# Side-chain swaps in a minibinder against a Pirellulaceae histidine kinase

The starting design was a 67-residue minibinder that laid two helices against a histidine kinase from Pirellulaceae, possibly a single domain of that protein.

Target sequence: MSSDDESADGPDDGSVVVFLSGDLMFASRVRAAAESAGLEFQLAASLPDRGGIEFVIVDLSTRSGAVDGLMDRCHQVCPGARVVAYGPHVQVARLDQAKQAGIPLVMTRGQFDRALGTLFDR

Starting binder: RREYVERLTRIFLRELRQFRRSPAGRSPEGMRSFAEDGIFVFVSFKGLSREEALAVVEEALRRLAAE

Here is the predicted structure of the unmutated complex.
Amino acid sequence: MSSDDESADGPDDGSVVVFLSGDLMFASRVRAAAESAGLEFQLAASLPDRGGIEFVIVDLSTRSGAVDGLMDRCHQVCPGARVVAYGPHVQVARLDQAKQAGIPLVMTRGQFDRALGTLFDR
Amino acid sequence: RREYVERLTRIFLRELRQFRRSPAGRSPEGMRSFAEDGIFVFVSFKGLSREEALAVVEEALRRLAAE
């Protein structure tokens, strides 16, 4: 008799990092970090309608508009996902927009760059 | 239109030069992923058709090989 804790599709199975960005060089670095942590990587312009999303990362320099309504959609599509936005430290308005949109973790690009080596550690 | 496509080709070539200096850029798998991501960016963010994006990537790779 198997246990009743068997889940058909847990958030960690086939887990993916979604990167909302048009920055190709940084995308290659985020992909490397995600894959090193055993996560799939998906570069996208908007939040995909799929399962398995563990991280959503918004590059405010190329996709600042993606923060509009993002947390509501994440709560519907990937409620357990960690949501991060980052942007240039001089673009205070974009950083503030992301905070006002409810994104729990908003960083400068330098902070994100330093965090990338451990960001996907569980 | 041609001027825009050429500008994107030059930009991508500059990014290829930088990427090849990285550990990922020294592997065939890394180069393939970078080219595929480039096509995605050109279609999704730069207004190119898929055919145009392929042409940009292929031409930039051709120029890189000629250096």

From binder helix 1, Phe12 rested on target Leu24, while Glu15, Gln18 and Phe19 gathered around target Met25, with Phe19 also reaching Ser28. From helix 2, Phe34 covered target Leu24 and Met25, and Asp37 formed a salt bridge with target Arg31. Further along, binder Phe40, Val41 and Phe45 met the target's strands and loops.

All structures and binding outcomes here were computed, and none was measured in an experiment.

## 1. E15D and D37T

The first variant shortened binder Glu15, which lay against target Met25, and replaced Asp37, which paired with target Arg31 and touched Leu43. Set against the starting baseline, it was predicted to be a much weaker binder.

No reliable bound arrangement emerged. Threonine has no charge to offer arginine, so the lost salt bridge was a plausible cause, although the swaps were not tested separately.

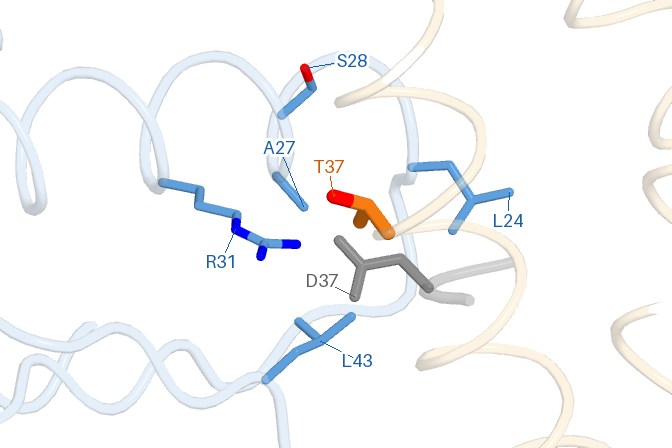
D37T beside target Leu24, Ser28, Arg31 and Leu43, with the old side chain gray, the new one orange and target residues blue. These views use one predicted model apiece and draw its polar contacts as dashes; the text goes by what most predictions agree on, which may be fewer bonds.

## 2. F34L and D37L

Leucine replaced both binder Phe34, which covered target Leu24 and Met25, and Asp37, the partner of target Arg31. With these swaps on the binder, predicted binding was far down on the baseline.

The binder could not be placed with confidence. Leucine is hydrophobic, but it supplies neither a flat ring nor a negative charge, and either loss may have mattered.

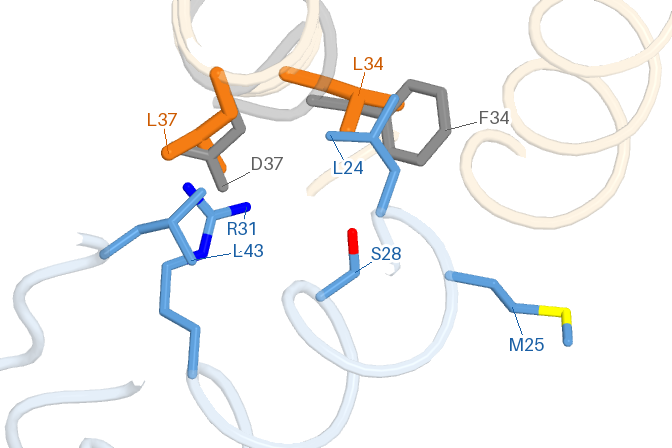
F34L and D37L with target Leu24, Met25, Ser28, Arg31 and Leu43.

## 3. E15Y and F34I

Both binder positions bordered target Met25, and Phe34 also touched Leu24. Following E15Y and F34I, the modelled complex was much less stable.

Its geometry was too uncertain to read new contacts. Tyrosine may have crowded the methionine, or the β-branched isoleucine may have covered less of the hydrophobic patch than the ring had.

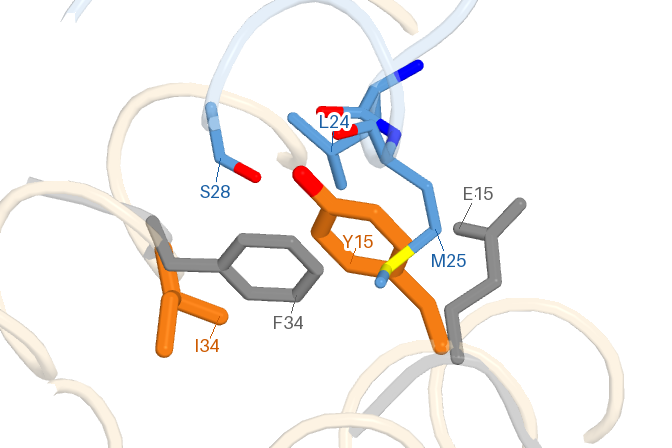
E15Y and F34I laid onto the earlier design's pose, near target Leu24, Met25 and Ser28.

## 4. F45N

Binder Phe45, which lay against target Ser21, Gly22, Ala45 and Arg63, became asparagine. The prediction was that F45N would make binding much weaker.

This swap alone left the binder without a convincing position on the target. A small polar amide probably could not span the strand and loop surface that the phenyl ring had covered.

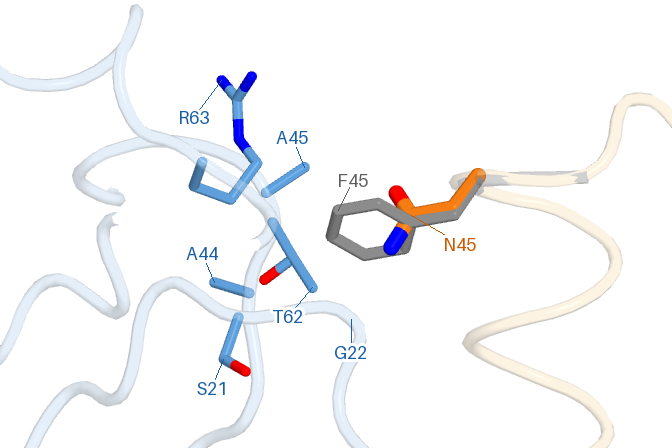
F45N laid onto the earlier design's pose, among target Ser21, Gly22, Ala45 and Arg63.

## 5. F34S and F40V

Two binder rings were exchanged: Phe34, on target Leu24 and Met25, and Phe40, on target Leu43 and Ala44. Relative to the baseline, the pair made the predicted interaction far weaker.

No dependable complex was obtained. A small polar serine would be expected to leave the target's leucine and methionine poorly covered, but this variant could not separate that effect from the valine's.

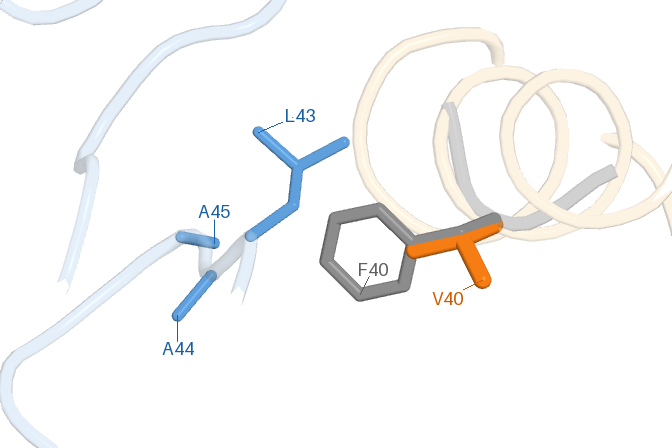
F40V laid onto the earlier design's pose, beside target Leu43, Ala44 and Ala45.

## 6. Q18G and F40L

Binder Gln18, which leaned on target Met25, became glycine, and Phe40, over target Leu43 and Ala44, became leucine. Compared with the baseline, this variant was a much weaker binder in the prediction.

Its placement was unresolved, so contacts gave no explanation. Glycine could have loosened helix 1 as well as removing a side chain, and the leucine's share was unknown.

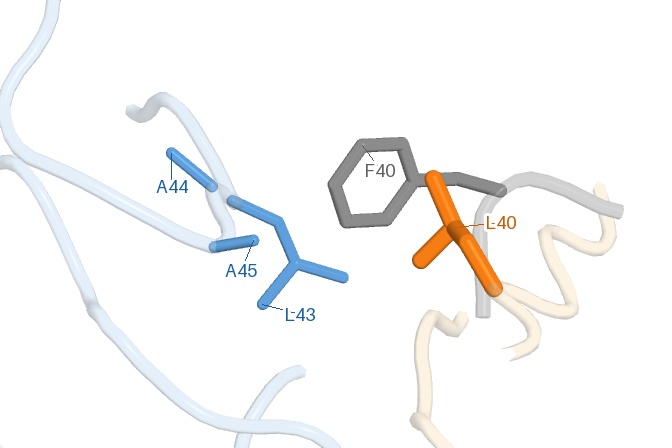
F40L laid onto the earlier design's pose, beside target Leu43, Ala44 and Ala45.

## 7. E15D and S33N

Binder Glu15, on target Met25, was shortened again, this time alongside a swap at Ser33, which only grazed target Arg31. With E15D and S33N, computed binding went sharply up, and both were carried forward as the new baseline.

Asp15 stayed against Met25, and Asn33 now packed against Arg31. The amide's longer reach may have helped, though neither swap was isolated. Since Asp15 was acceptable here, D37T became the likelier culprit in variant 1.

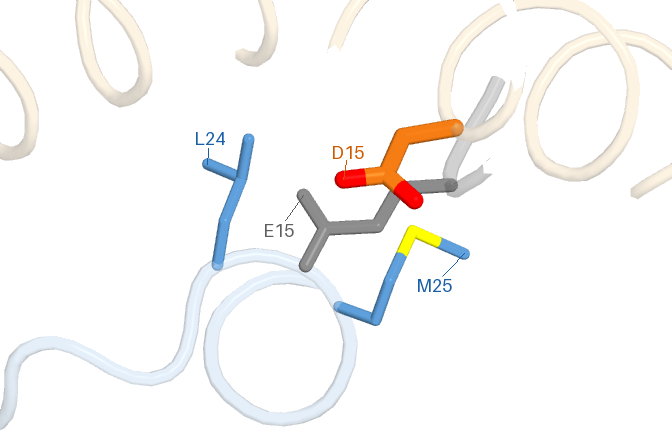
E15D next to target Leu24 and Met25.

## 8. F34W

Binder Phe34, over target Leu24 and Met25, was enlarged to tryptophan. After this swap, the complex was predicted to be far less stable than the baseline.

Trp34 kept both contacts and added target Ser28, so the contacts alone did not explain the drop. The bulkier indole may have fitted awkwardly against the target helix, which would mean that being aromatic was not enough here.

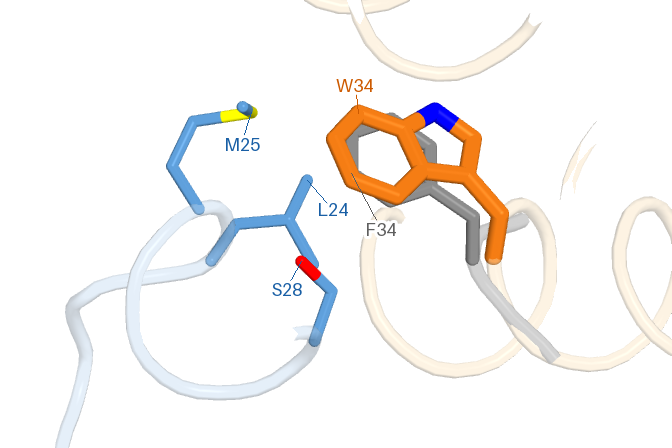
F34W with target Leu24, Met25 and Ser28.

## 9. Q18R

Arginine took the place of binder Gln18, a neighbor of target Met25. On this prediction, Q18R left binding about the same, and it was not kept.

Arg18 only brushed Met25, while binder Phe45 picked up a contact with target Ala45 that had also appeared in the starting design. Close packing from position 18 seemed to matter little.

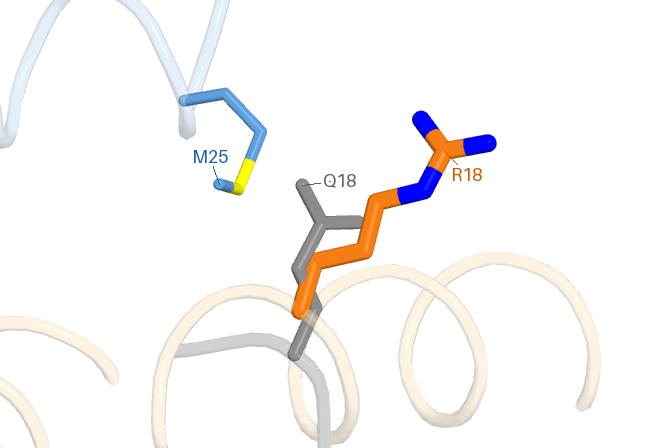
Q18R beside target Met25.

## 10. V41Y

Binder Val41, which sat against target Gly22, became tyrosine. Relative to the baseline, V41Y made the modelled interaction much weaker.

The binder had no well-defined docking position. Glycine lacks a side chain, so a residue packed against it lies close to the target backbone, and there was probably too little room for a phenol ring.

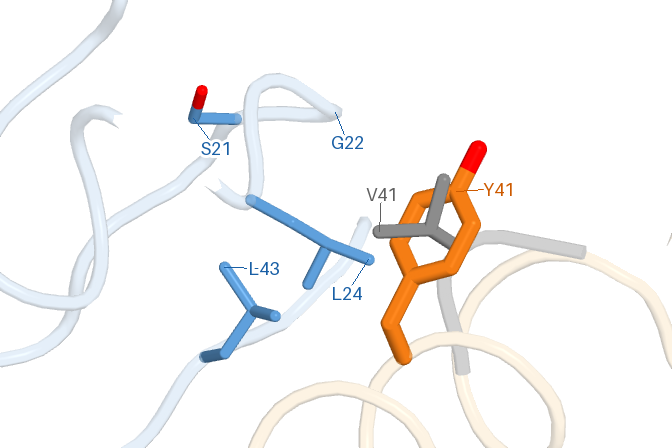
V41Y with target Ser21, Gly22, Leu24 and Leu43.

## 11. A24Q and G38A

Binder Ala24 lay in a loop with no steady target contact, and Gly38 in helix 2 scarcely reached target Leu24. The variant with A24Q and G38A, set against the baseline, was predicted to be a stronger binder and became the new baseline.

Binder Gln24 reached target Ala32, and Ala38 settled against target Leu24. The added methyl group may have filled a small gap and steadied the helix, while glutamine extended the interface. Either or both could have supplied the gain.

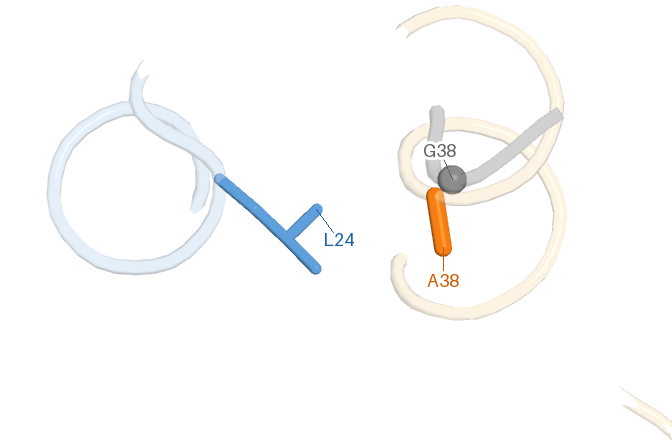
G38A facing target Leu24.

## 12. Q18R

Binder Gln18, still on target Met25, was swapped for arginine in the updated baseline. Predicted binding was essentially flat, and glutamine stayed.

This time Arg18 kept the packing against Met25. Similar outcomes with and without that close contact suggested a tolerant position, at least for long polar side chains.

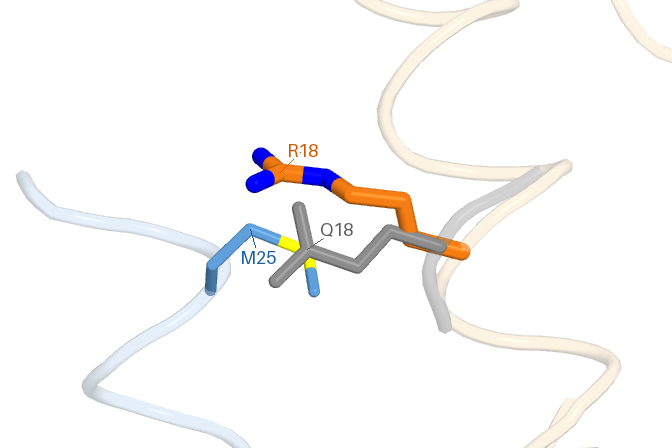
Q18R and target Met25.

## 13. D15E and F34H

Binder Asp15, on target Met25, reverted to glutamate. Phe34, which by now touched target Ser28 as well as Leu24 and Met25, became histidine. Following these swaps, the computed complex was much less stable.

Glu15 still met Met25, but His34 kept only Leu24, which binder Val41 now also touched. The smaller, more polar ring probably suited this hydrophobic patch poorly, although the reversion may have contributed.

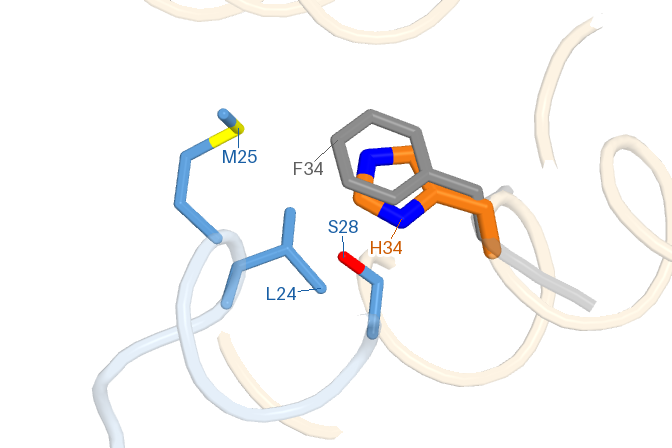
F34H with target Leu24, Met25 and Ser28.

## 14. F40Y and F45H

Binder Phe40 lay along target Leu43, Ala44 and Ala45, and binder Phe45 covered target Ser21, Gly22, Ala45 and Arg63. As modelled, changing them to tyrosine and histidine made binding much weaker.

Tyr40 kept its packing and added a hydrogen bond to the backbone of target Ala45, whereas His45 retained only Gly22 and Arg63. Together with variant 4, this pointed toward lost coverage at binder position 45. A new hydrogen bond did not guarantee a better design.

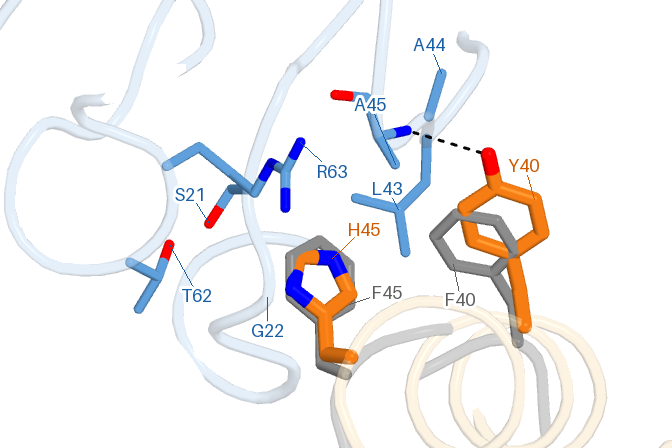
F40Y and F45H among target Ser21, Gly22, Leu43, Ala44, Ala45 and Arg63.

## 15. V41R and F45I

Binder Val41 and Phe45 both touched target Gly22, with the ring also reaching Ser21, Ala45 and Arg63. Against the baseline, V41R and F45I made the expected interaction far weaker.

No trustworthy binding geometry was found. Arginine brought bulk and charge to an apparently tight spot, and isoleucine removed the ring. Either could have sufficed, given the earlier single swaps at these positions.

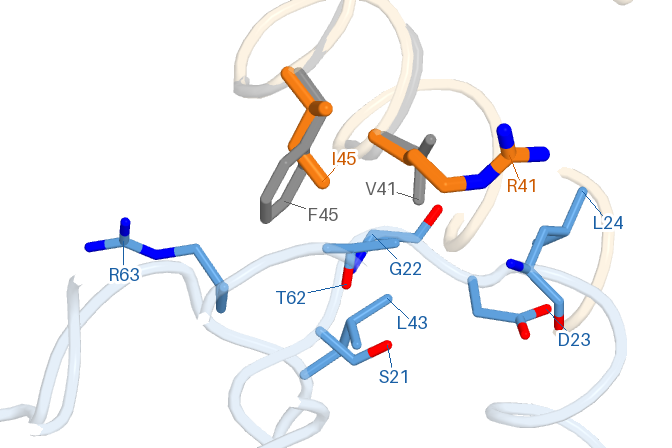
V41R and F45I laid onto the earlier design's pose, near target Ser21, Gly22, Asp23, Leu24 and Arg63.

## 16. N33R and F40P

Binder Asn33, against target Arg31, became arginine, and Phe40, along target Leu43 to Ala45, became proline. This variant was computed to be a much weaker binder than the baseline.

Arg33 formed a salt bridge with target Glu35 but also lay against the like-charged Arg31. Pro40 hardly reached target Leu43, and binder Phe34 lost target Ser28. Charge repulsion and a proline-distorted helix 2 were both reasonable explanations.

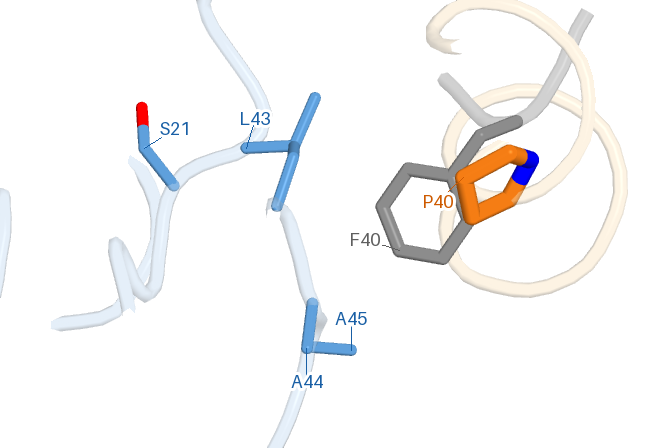
F40P with target Ser21, Leu43, Ala44 and Ala45.

## 17. F19S and Q24L

In the baseline, binder Phe19 rested on target Ser28, and binder Gln24 on target Ala32. With F19S and Q24L, predicted binding fell steeply.

Ser19 made only a glancing contact with target Met25, and the new leucine merely skimmed Ala32. Both positions thus lost packing against the target helix, which probably explained the drop, though their shares could not be separated.

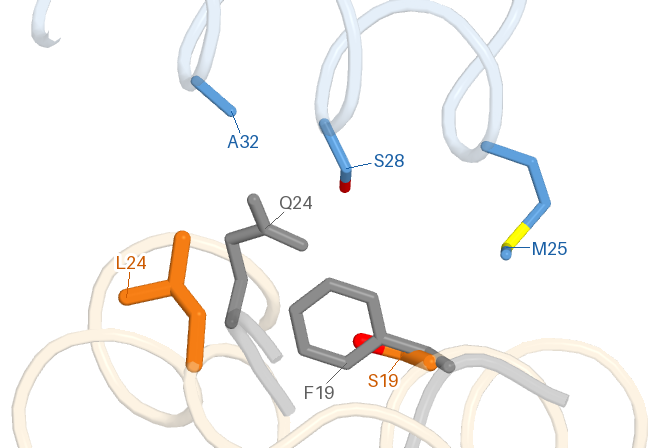
F19S and Q24L with target Met25, Ser28 and Ala32.

## 18. F40V

Binder Phe40, spanning target Leu43, Ala44 and Ala45, became valine with no accompanying swap. Following F40V, the complex was predicted to be more stable, and the swap was kept.

Val40 touched only Leu43, while binder Val41 gained target Leu24. The smaller side chain may have let helix 2 seat more comfortably. In hindsight, F34S was the likelier problem in variant 5, although that variant had a different background.

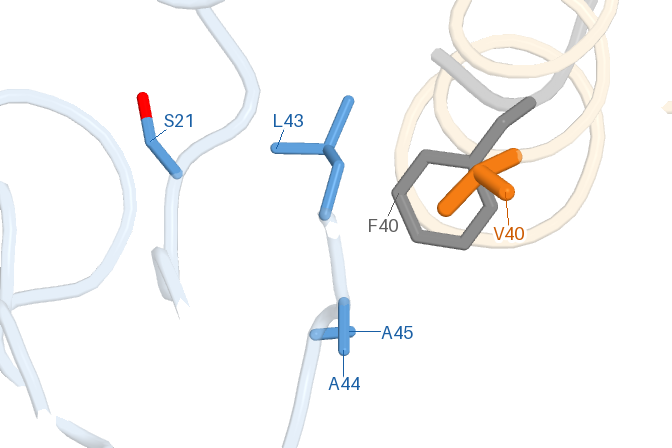
F40V with target Ser21, Leu43, Ala44 and Ala45.

## The final design

Variant 18 was the best overall, carrying E15D, A24Q, S33N, G38A and F40V. It was predicted to bind far better than the starting design, with a confidently modelled interface.

Final binder: RREYVERLTRIFLRDLRQFRRSPQGRSPEGMRNFAEDAIVVFVSFKGLSREEALAVVEEALRRLAAE

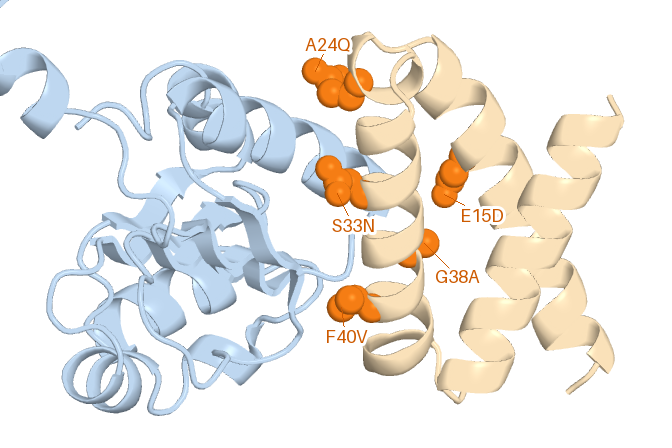
The whole final complex, with the target pale blue, the binder pale orange and side chains that differ from the start as orange spheres.

## What this target wants from a binder

The predictions favored phenylalanine at two binder positions: 34, over target Leu24, Met25 and Ser28, and 45, over target Ser21, Gly22, Ala45 and Arg63. Every variant that replaced either fared much worse, though only F34W and F45N were tested alone. Between these rings, compact hydrophobic residues were preferred: Val40 on target Leu43, Val41 on target Gly22 and Leu24, and, as part of a paired swap, Ala38 on target Leu24.

Around target Arg31, the favored arrangement was an acidic Asp37 with a neutral Asn33. Binder Phe12, Asp15, Phe19 and Gln24 completed the cover of the target helix. Phe12 was never varied, and the evidence for the others came from paired swaps. Position 18 accepted glutamine or arginine.

The predictions argued against shrinking, enlarging or adding polarity to the ring at binder position 34, giving up the phenyl ring at 45, or adding bulk at 41. Less directly, they discouraged removing the charge at 37 or the ring at 19, placing a positive charge beside target Arg31, and introducing glycine or proline into the contacting helices.